# Tuning a minibinder against a putative pterin-4-alpha-carbinolamine dehydratase

The starting design is a 93-residue helical minibinder set against the strands and neighbouring loops of a putative pterin-4-alpha-carbinolamine dehydratase from Chloroflexota. All structures and binding effects here come from evaluating computer models, not from measurement.

Target, possibly one domain of the protein: MPDRLTDEQIAEGLARIPQWARVGDQLVRDFQFADFVAALGFIVEVGALAERANHHPEIVNTYGHVRLSLSTHDAGGITVLDLRLAEAISARVPWLRTPSG

Starting binder: SKYYSYKQIKLINEKAKEVFEKFIKEDEDGEEGEIKLQEFVENFFNLVTIVRYDKNGDKNGMQYLQKQYGKKLSKKKLKEMFDYMKEKVKELQ

Structure prediction before any mutation:
């Protein structure tokens, strides 16, 4: 289990993924999709990334809105696992929004 | 309390569009304009979340706003936008 990151390490990690924010001991990002089906498609892709990483976010979905929250419960805060998954999710977002169908 | 209700999501979306039009929107139309609005709406949700739930929400919210828009807007304009946002979302319960 990786150790809990320092405030400086978290800030350095967030500089690479600037649309994510730290809220207490969580990394958080909100997403707004055109409709519920688009949101569900995104959630499935996040699920696939989380399974590969063996690390999972809290996912809250209401209609087209999705909130992702990442923390490492056993470490009591944010670890490299949270930053890595947030980076992987961020890299997929352009693909999930491209209107190629 | 740490989740948004449907009513709150609708209100935040509406206020995000108001803030976008006042401070961010340029004369772009079509798909490019809609992409910029969507990005702003998502950043606006994050900003509201930081302000509501972080112990240092005003400071960290302003820092978040500077990170997203600091190359586009002066610090003075960012502060005006931040204060305007806080006023517009006071109705969140």
């Amino acid at each position: 289990m990786p150790d809990r990151l320092t405030d400086e390490q978290i800030a350095e990690g967030l500089a690479r993924i600037p649309q994510w924010a730290r809220v207490g001991d969580q990394l958080v990002r909100d997403f707004q999709f055109a409709d519920f089906v688009a949101a569900l498609g995104f959630i499935v892709e996040v699920g696939a990334l989380a399974e590969r990483a063996n690390h999972h976010p809290e996912i809250v979905n209401t209609y087209g809105h999705v909130r992702l929250s990442l923390s490492t419960h056993d470490a009591g805060g944010i670890t490299v696992l949270d930053l890595r998954l947030a980076e992987a999710i961020s890299a997929r977002v352009p693909w999930l929004r491209t209107p190629s169908g | 309390s740490k989740y948004y209700s449907y009513k709150q999501i609708k209100l935040i979306n509406e206020k995000a569009k108001e803030v976008f039009e006042k401070f961010i929107k340029e004369d772009e139309d079509g798909e490019e304009g809609e992409i910029k609005l969507q990005e702003f709406v998502e950043n606006f949700f994050n900003l509201v979340t930081i302000v509501r739930y972080d112990k240092n929400g005003d400071k960290n919210g302003m820092q978040y706003l500077q990170k997203q828009y600091g190359k586009k807007l002066s610090k003075k304009k960012l502060k005006e936008m931040f204060d305007y946002m806080k006023e517009k979302v006071k109705e969140l319960q």

The binder's helix 2 runs along target D30, F31 and Q32, with binder E42 forming a salt bridge to target R97. Its opening loop and helix 1 meet the target's strands around V60, H65 and R67, while helix 3 rests on the target's P18–Q19 loop.

## 1. Y64H

Problem: Is predicted binding worse or better with Y64H?

Solution: Worse. In helix 3, Y64 hydrogen-bonds to the target's Q19 backbone and packs against Q19 and A21. Histidine only grazes target P18, W20 and A21, probably because it lacks tyrosine's reach.

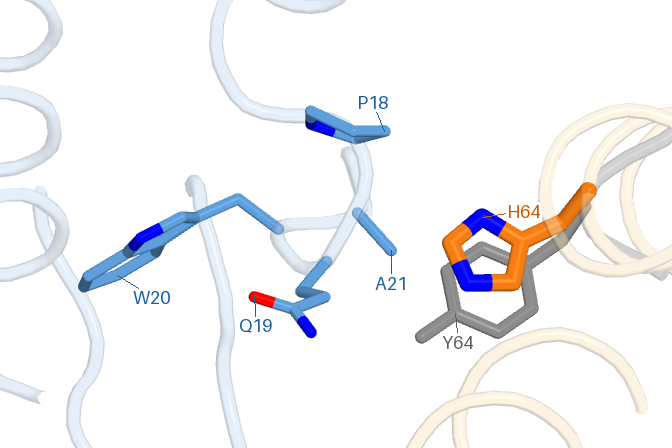
Y64H beside target P18, Q19, W20 and A21, with the old side chain gray, the new one orange and target residues blue. Here and below, any dashes link polar atoms that lie close in one sampled model; the text counts only contacts that most of the models share.

## 2. I9Y

Problem: Would I9Y be expected to make this binder worse or better?

Solution: Far worse. I9, in helix 1, nestles against target T62 and H65. The mutant has no reliable modelled placement, suggesting that a large ring does not fit here.

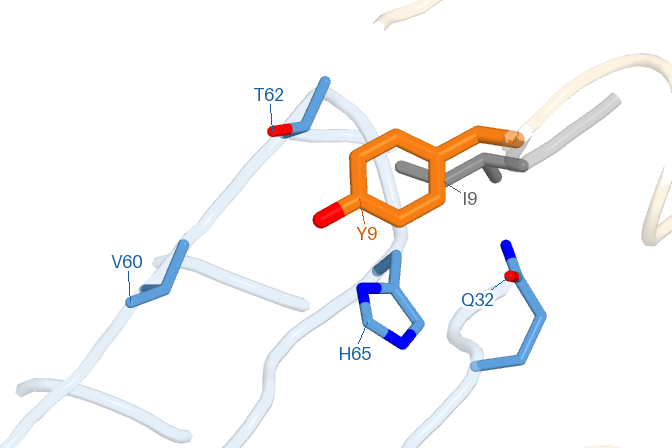
I9Y overlaid on the earlier pose, near target Q32, V60, T62 and H65.

## 3. Y64V/K67D

Problem: How would Y64V/K67D change predicted engagement with the target?

Solution: It weakens it greatly, leaving no dependable pose. Valine removes the ring and hydroxyl that meet target Q19, while aspartate shortens helix 3's side chain against target P18 and reverses its charge. Either could be responsible.

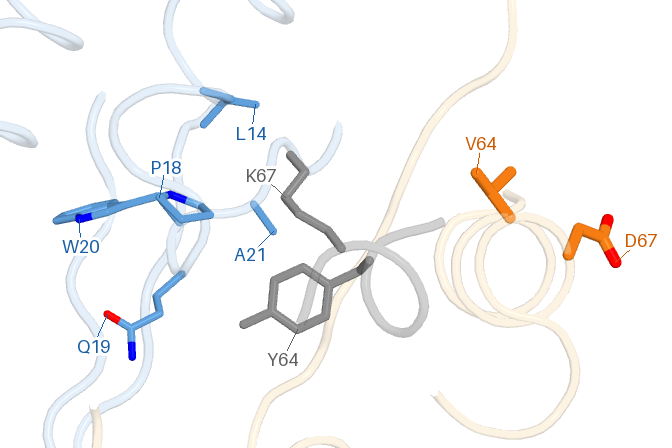
Y64V/K67D overlaid on the earlier pose, near target P18, Q19 and A21.

## 4. N46T

Problem: Following N46T, how does predicted binding compare with the best design so far?

Solution: It is better, and N46T is kept. In helix 2, asparagine hydrogen-bonds to the target's Q19 backbone. Threonine bonds instead with target D30, at both backbone and side chain. Its short, hydroxyl-bearing side chain seems to suit close approach to this strand.

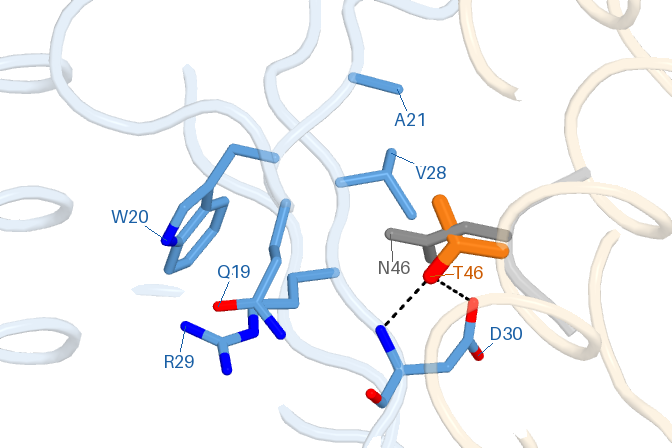
N46T with target Q19, A21 and D30.

## 5. F45L

Problem: Predicted gain, loss or no change from F45L?

Solution: Loss. F45, in helix 2, spans target D30, Q32 and H65. Leucine keeps D30 and H65 but loses Q32, so the ring's breadth probably matters.

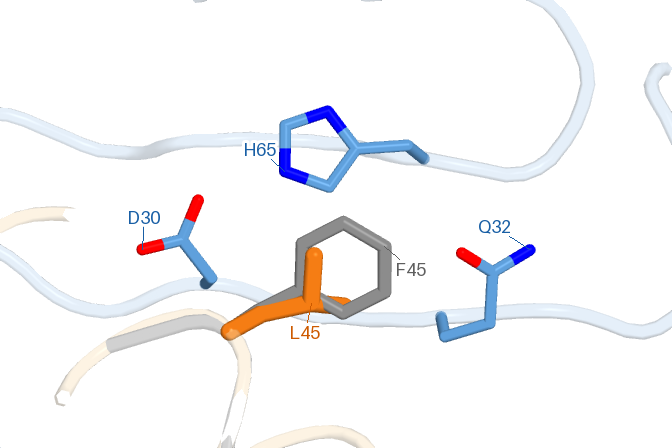
F45L with target D30, Q32 and H65.

## 6. V41Y

Problem: Can you tell whether V41Y improves or worsens modelled binding?

Solution: It worsens it. Helix 2's V41 packs against target Q32, which tyrosine merely brushes. Binder N13 also loses its packing there, although binder D54 gains a hydrogen bond to the target's G24 backbone. The ring may be too bulky to settle beside Q32.

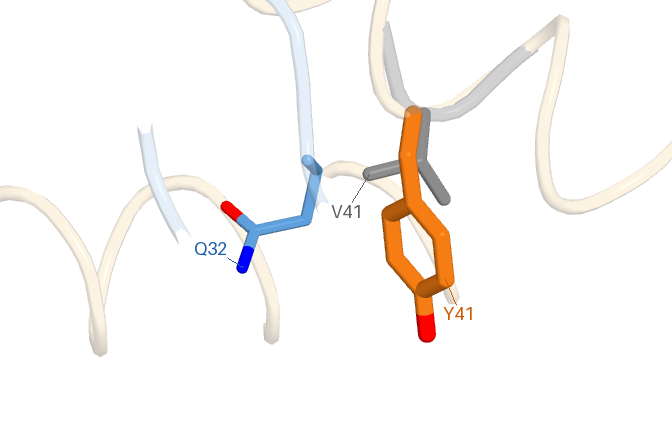
V41Y beside target Q32.

## 7. K2G

Problem: Is predicted binding worse or better with K2G?

Solution: Neither, so K2 stays. In the best design so far, this loop lysine hydrogen-bonds to target Q26 and, through its backbone, to target R67. Glycine keeps only the backbone bond, suggesting that the side chain adds little.

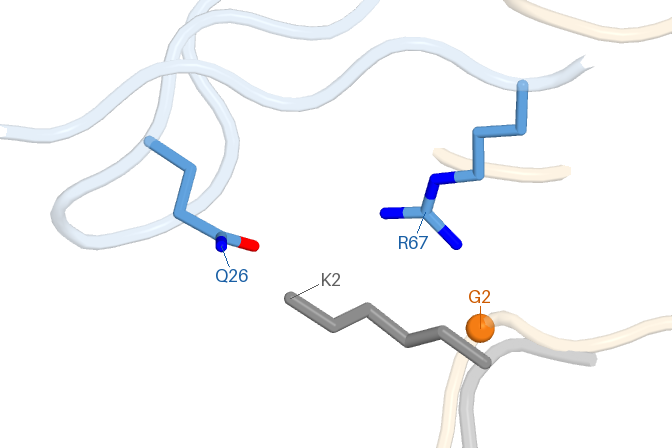
K2G with target Q26 and R67.

## 8. E42K

Problem: Hypothetically, would E42K make this binder worse or better?

Solution: Far worse, by prediction. E42 packs against target D30, F31 and Q32, bonds to the Q32 backbone and pairs with R97. Lysine yields no credible pose, plausibly because a positive charge now faces that arginine.

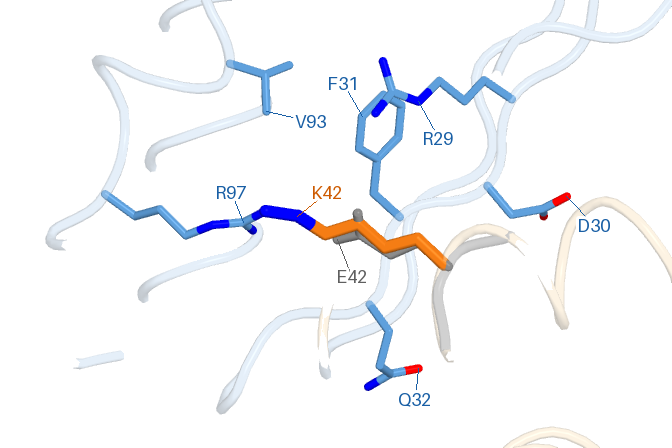
E42K with target D30, F31, Q32 and R97.

## 9. K2N

Problem: How would K2N change predicted engagement?

Solution: It leaves it about the same and is not adopted. Like glycine, asparagine gives up target Q26 but preserves the backbone bond to target R67, which needs no particular side chain.

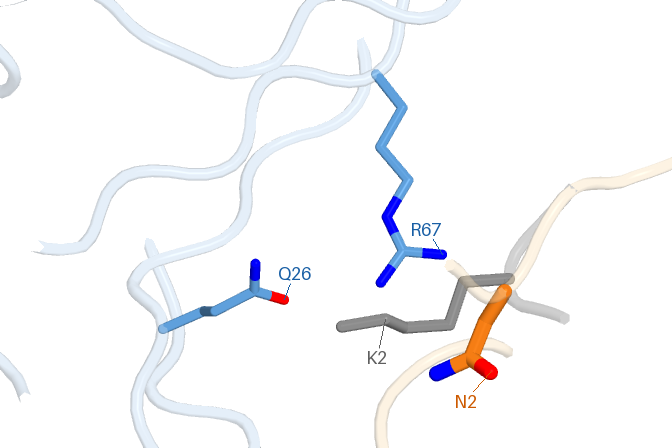
K2N with target Q26 and R67.

## 10. K67L/Q68N

Problem: After K67L/Q68N, how does modelled binding compare with the best design so far?

Solution: It is much worse, with no trustworthy placement. Binder K67 rests on target P18, while Q68 bonds to the P18 backbone and packs against target Q19. Losing lysine's charge and shortening the amide may unsettle helix 3, but their effects cannot be separated.

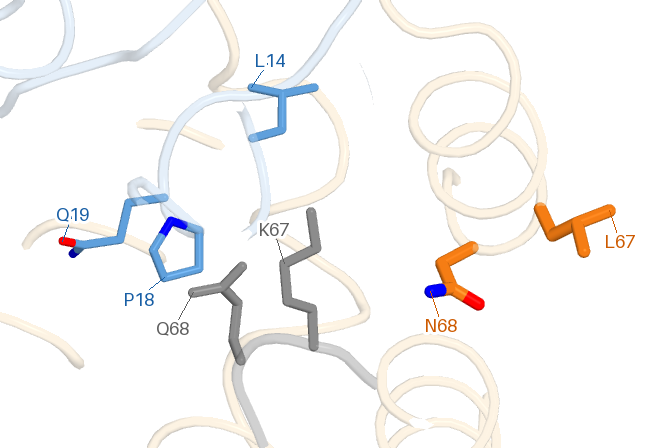
K67L/Q68N overlaid on the earlier pose, near target L14, P18 and Q19.

## 11. Y3P/Y64L

Problem: Predicted gain, loss or no change from Y3P/Y64L?

Solution: Loss. Proline preserves the opening loop's packing on target V60. Leucine loses the bond to the target's Q19 backbone and only skims P18 and A21. New contacts elsewhere, including binder S1 with target R67, do not compensate. The missing tyrosine at 64 is a likely cause, though proline may contribute.

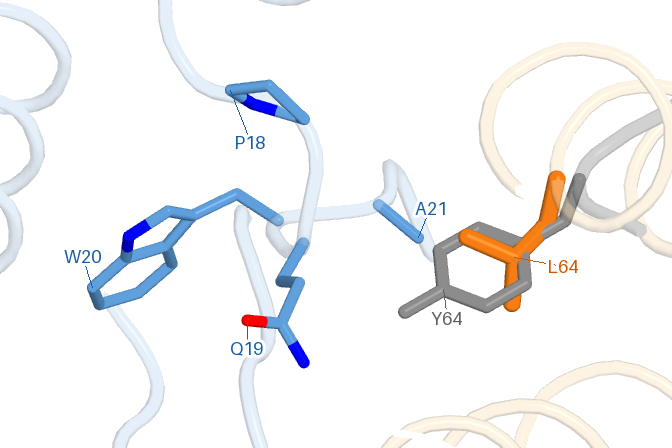
Y64L with target P18, Q19, W20 and A21.

## 12. N13H

Problem: Does N13H improve or worsen predicted binding?

Solution: It worsens it. Helix 1's N13 both hydrogen-bonds to and packs against target Q32. Histidine only packs, perhaps because its ring presents its polar atoms differently. Binder D54 gains a bond to the target's G24 backbone, but the mutant still falls short.

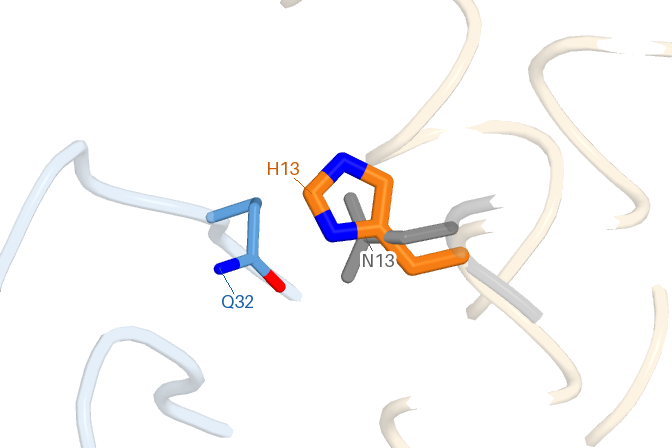
N13H beside target Q32.

## 13. K2L/E42D

Problem: Is modelled binding worse or better with K2L/E42D?

Solution: Neither, and the pair is not kept. Leucine loses the bonds to target Q26 and R67. Aspartate retains the links to target F31, the Q32 backbone and R97, but packs less widely. Binder Q38 and T46 also shed hydrogen bonds. The edits could be individually neutral or could cancel.

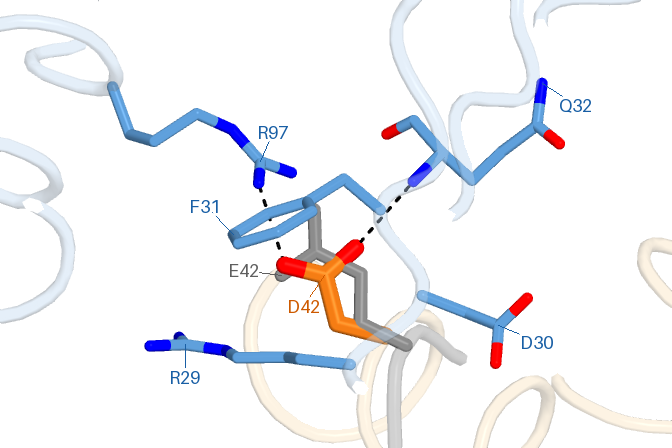
E42D with target D30, F31, Q32 and R97.

## 14. K2V

Problem: Would K2V be expected to make this binder worse or better?

Solution: Neither, so lysine remains. Valine exchanges the hydrogen bonds to target Q26 and R67 for packing against R67. Even the backbone bond appears replaceable.

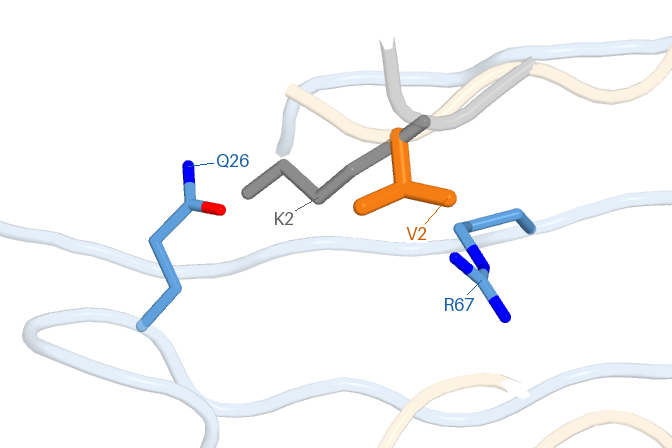
K2V with target Q26 and R67.

## 15. K2R/I50L

Problem: How would K2R/I50L change predicted engagement?

Solution: It weakens it. Arginine reproduces lysine's bonds, and leucine, in helix 2, extends the packing from target A21 to V23. Binder D54 gains contacts, while binder E42 loses its packing on target D30. Position 2's tolerance casts suspicion on I50L, but the contacts offer no clear explanation.

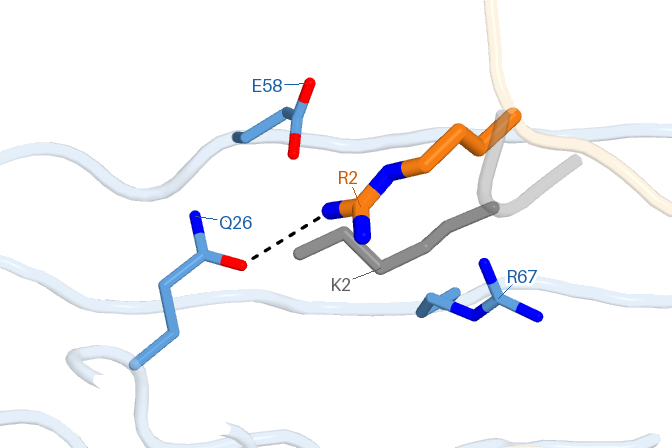
K2R with target Q26, E58 and R67.

## 16. E42D

Problem: Following E42D alone, how does predicted binding compare with the best design so far?

Solution: It is better, and E42D joins N46T. Aspartate gives up packing on target D30 and Q32 but keeps F31, the Q32 backbone bond and the R97 salt bridge. Binder D54 gains contact with target V23 and G24, while binder T46 loses some bonding to D30. The shorter acid may reseat helix 2 without sacrificing the charge pair. In hindsight, K2L may have masked this benefit.

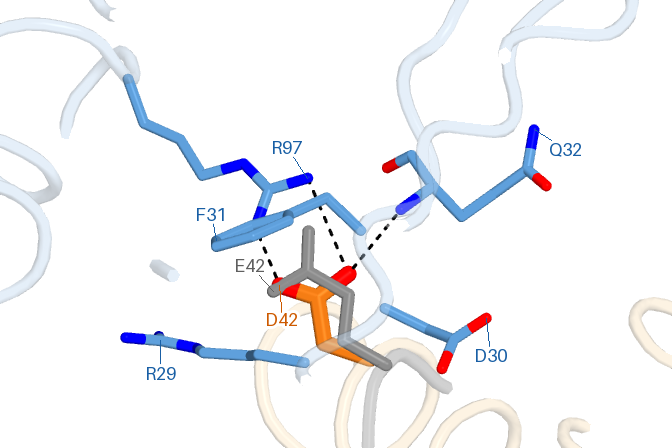
E42D with target R29, D30, F31, Q32 and R97.

## 17. Y6H/Q68N

Problem: Predicted gain, loss or no change from Y6H/Q68N?

Solution: Gain, and both edits are carried forward. In helix 1, histidine packs against target Y63 as tyrosine does. Asparagine keeps the target's P18 backbone bond and Q19 packing, and adds packing on P18. Binder N13 loses its hold on target Q32, and binder K67 on P18. Neither edit can claim the credit alone, but asparagine is evidently acceptable in this setting, unlike in mutant 10.

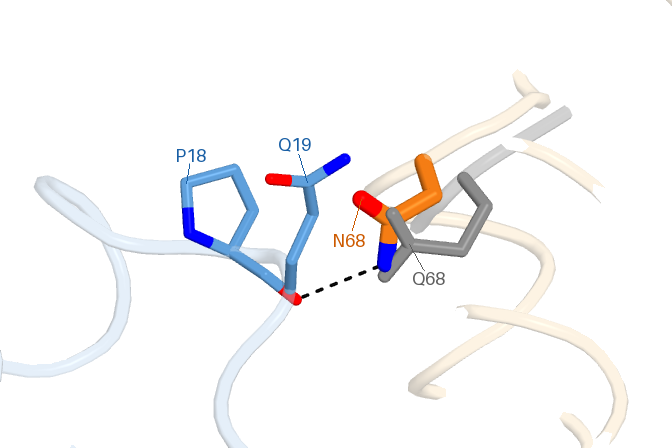
Q68N with target P18 and Q19.

## 18. N13L/D54E

Problem: Can you tell whether N13L/D54E improves or worsens modelled binding?

Solution: It worsens it greatly. Binder position 13 scarcely reaches target Q32 before or after. In the loop after helix 2, D54 packs against target V23 and bonds to the G24 backbone, whereas glutamate only grazes R22 and V23. The longer acid may overshoot, though leucine's share is unknown.

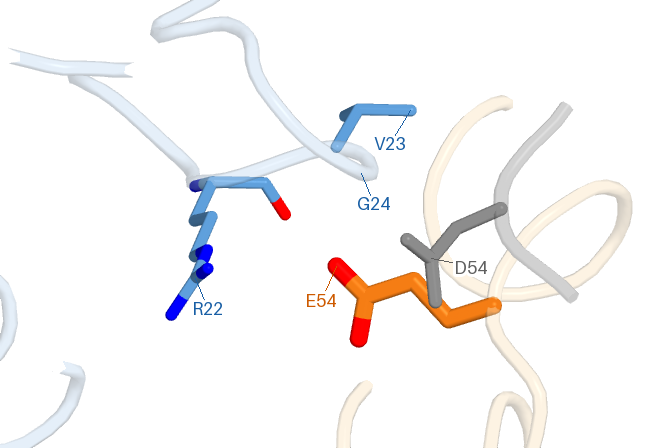
D54E with target R22, V23 and G24.

## 19. E31Q/T49F

Problem: Is predicted binding worse or better with E31Q/T49F?

Solution: Far worse, with no convincing pose. In helix 2, E31 rests on target P99, and T49 hydrogen-bonds to target D30 and R67. Phenylalanine puts a bulky, nonpolar ring between those charges, a plausible cause, although neutralizing binder E31 could also matter.

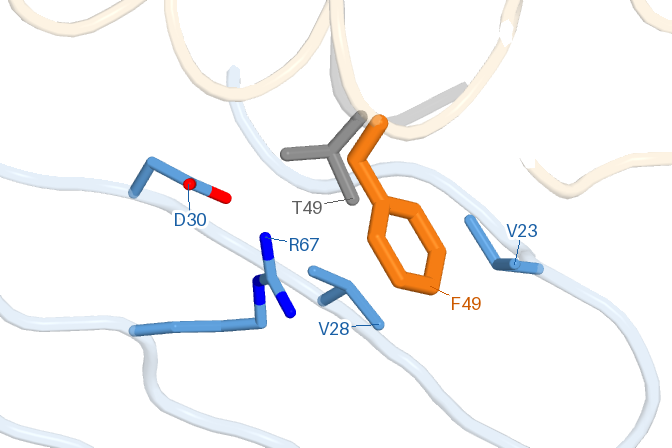
T49F overlaid on the earlier pose, near target V23, V28, D30 and R67.

## The resulting design

The best design overall is Y6H/E42D/N46T/Q68N. It is predicted to bind far better than the start, with a confidently modelled interface.

Final binder: SKYYSHKQIKLINEKAKEVFEKFIKEDEDGEEGEIKLQEFVDNFFTLVTIVRYDKNGDKNGMQYLQKNYGKKLSKKKLKEMFDYMKEKVKELQ

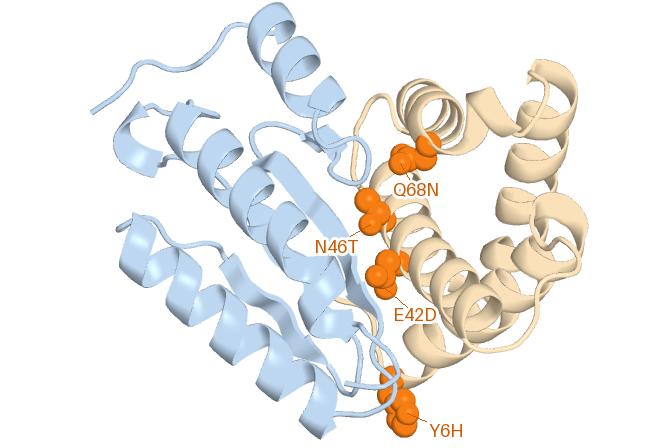
The final complex, with the target pale blue, the binder pale orange and side chains that differ from the start as orange spheres.

## What this target wants

The predictions favor compact polar side chains along binder helix 2: an acid at 42, preferably aspartate, facing target R97, and threonines at 46 and 49 against target D30. Between them, F45 supplies a broad ring across target D30, Q32 and H65. Compact hydrophobic residues suit binder positions 9 and 41, and I50 is best retained against target A21.

At the edges, the models favor binder Y64 reaching the target's Q19 backbone and the short D54 reaching its G24 backbone. Binder H6 and N68, against target Y63 and P18, are supported as a pair. Binder position 2 accepts glycine, asparagine or valine with little predicted change.

The predictions argue against lysine at binder position 42, tyrosine at 9 or 41, histidine at 13, and smaller residues at 45 or 64. Replacing binder T49, D54 or K67 also looks risky, although each was changed only alongside another edit.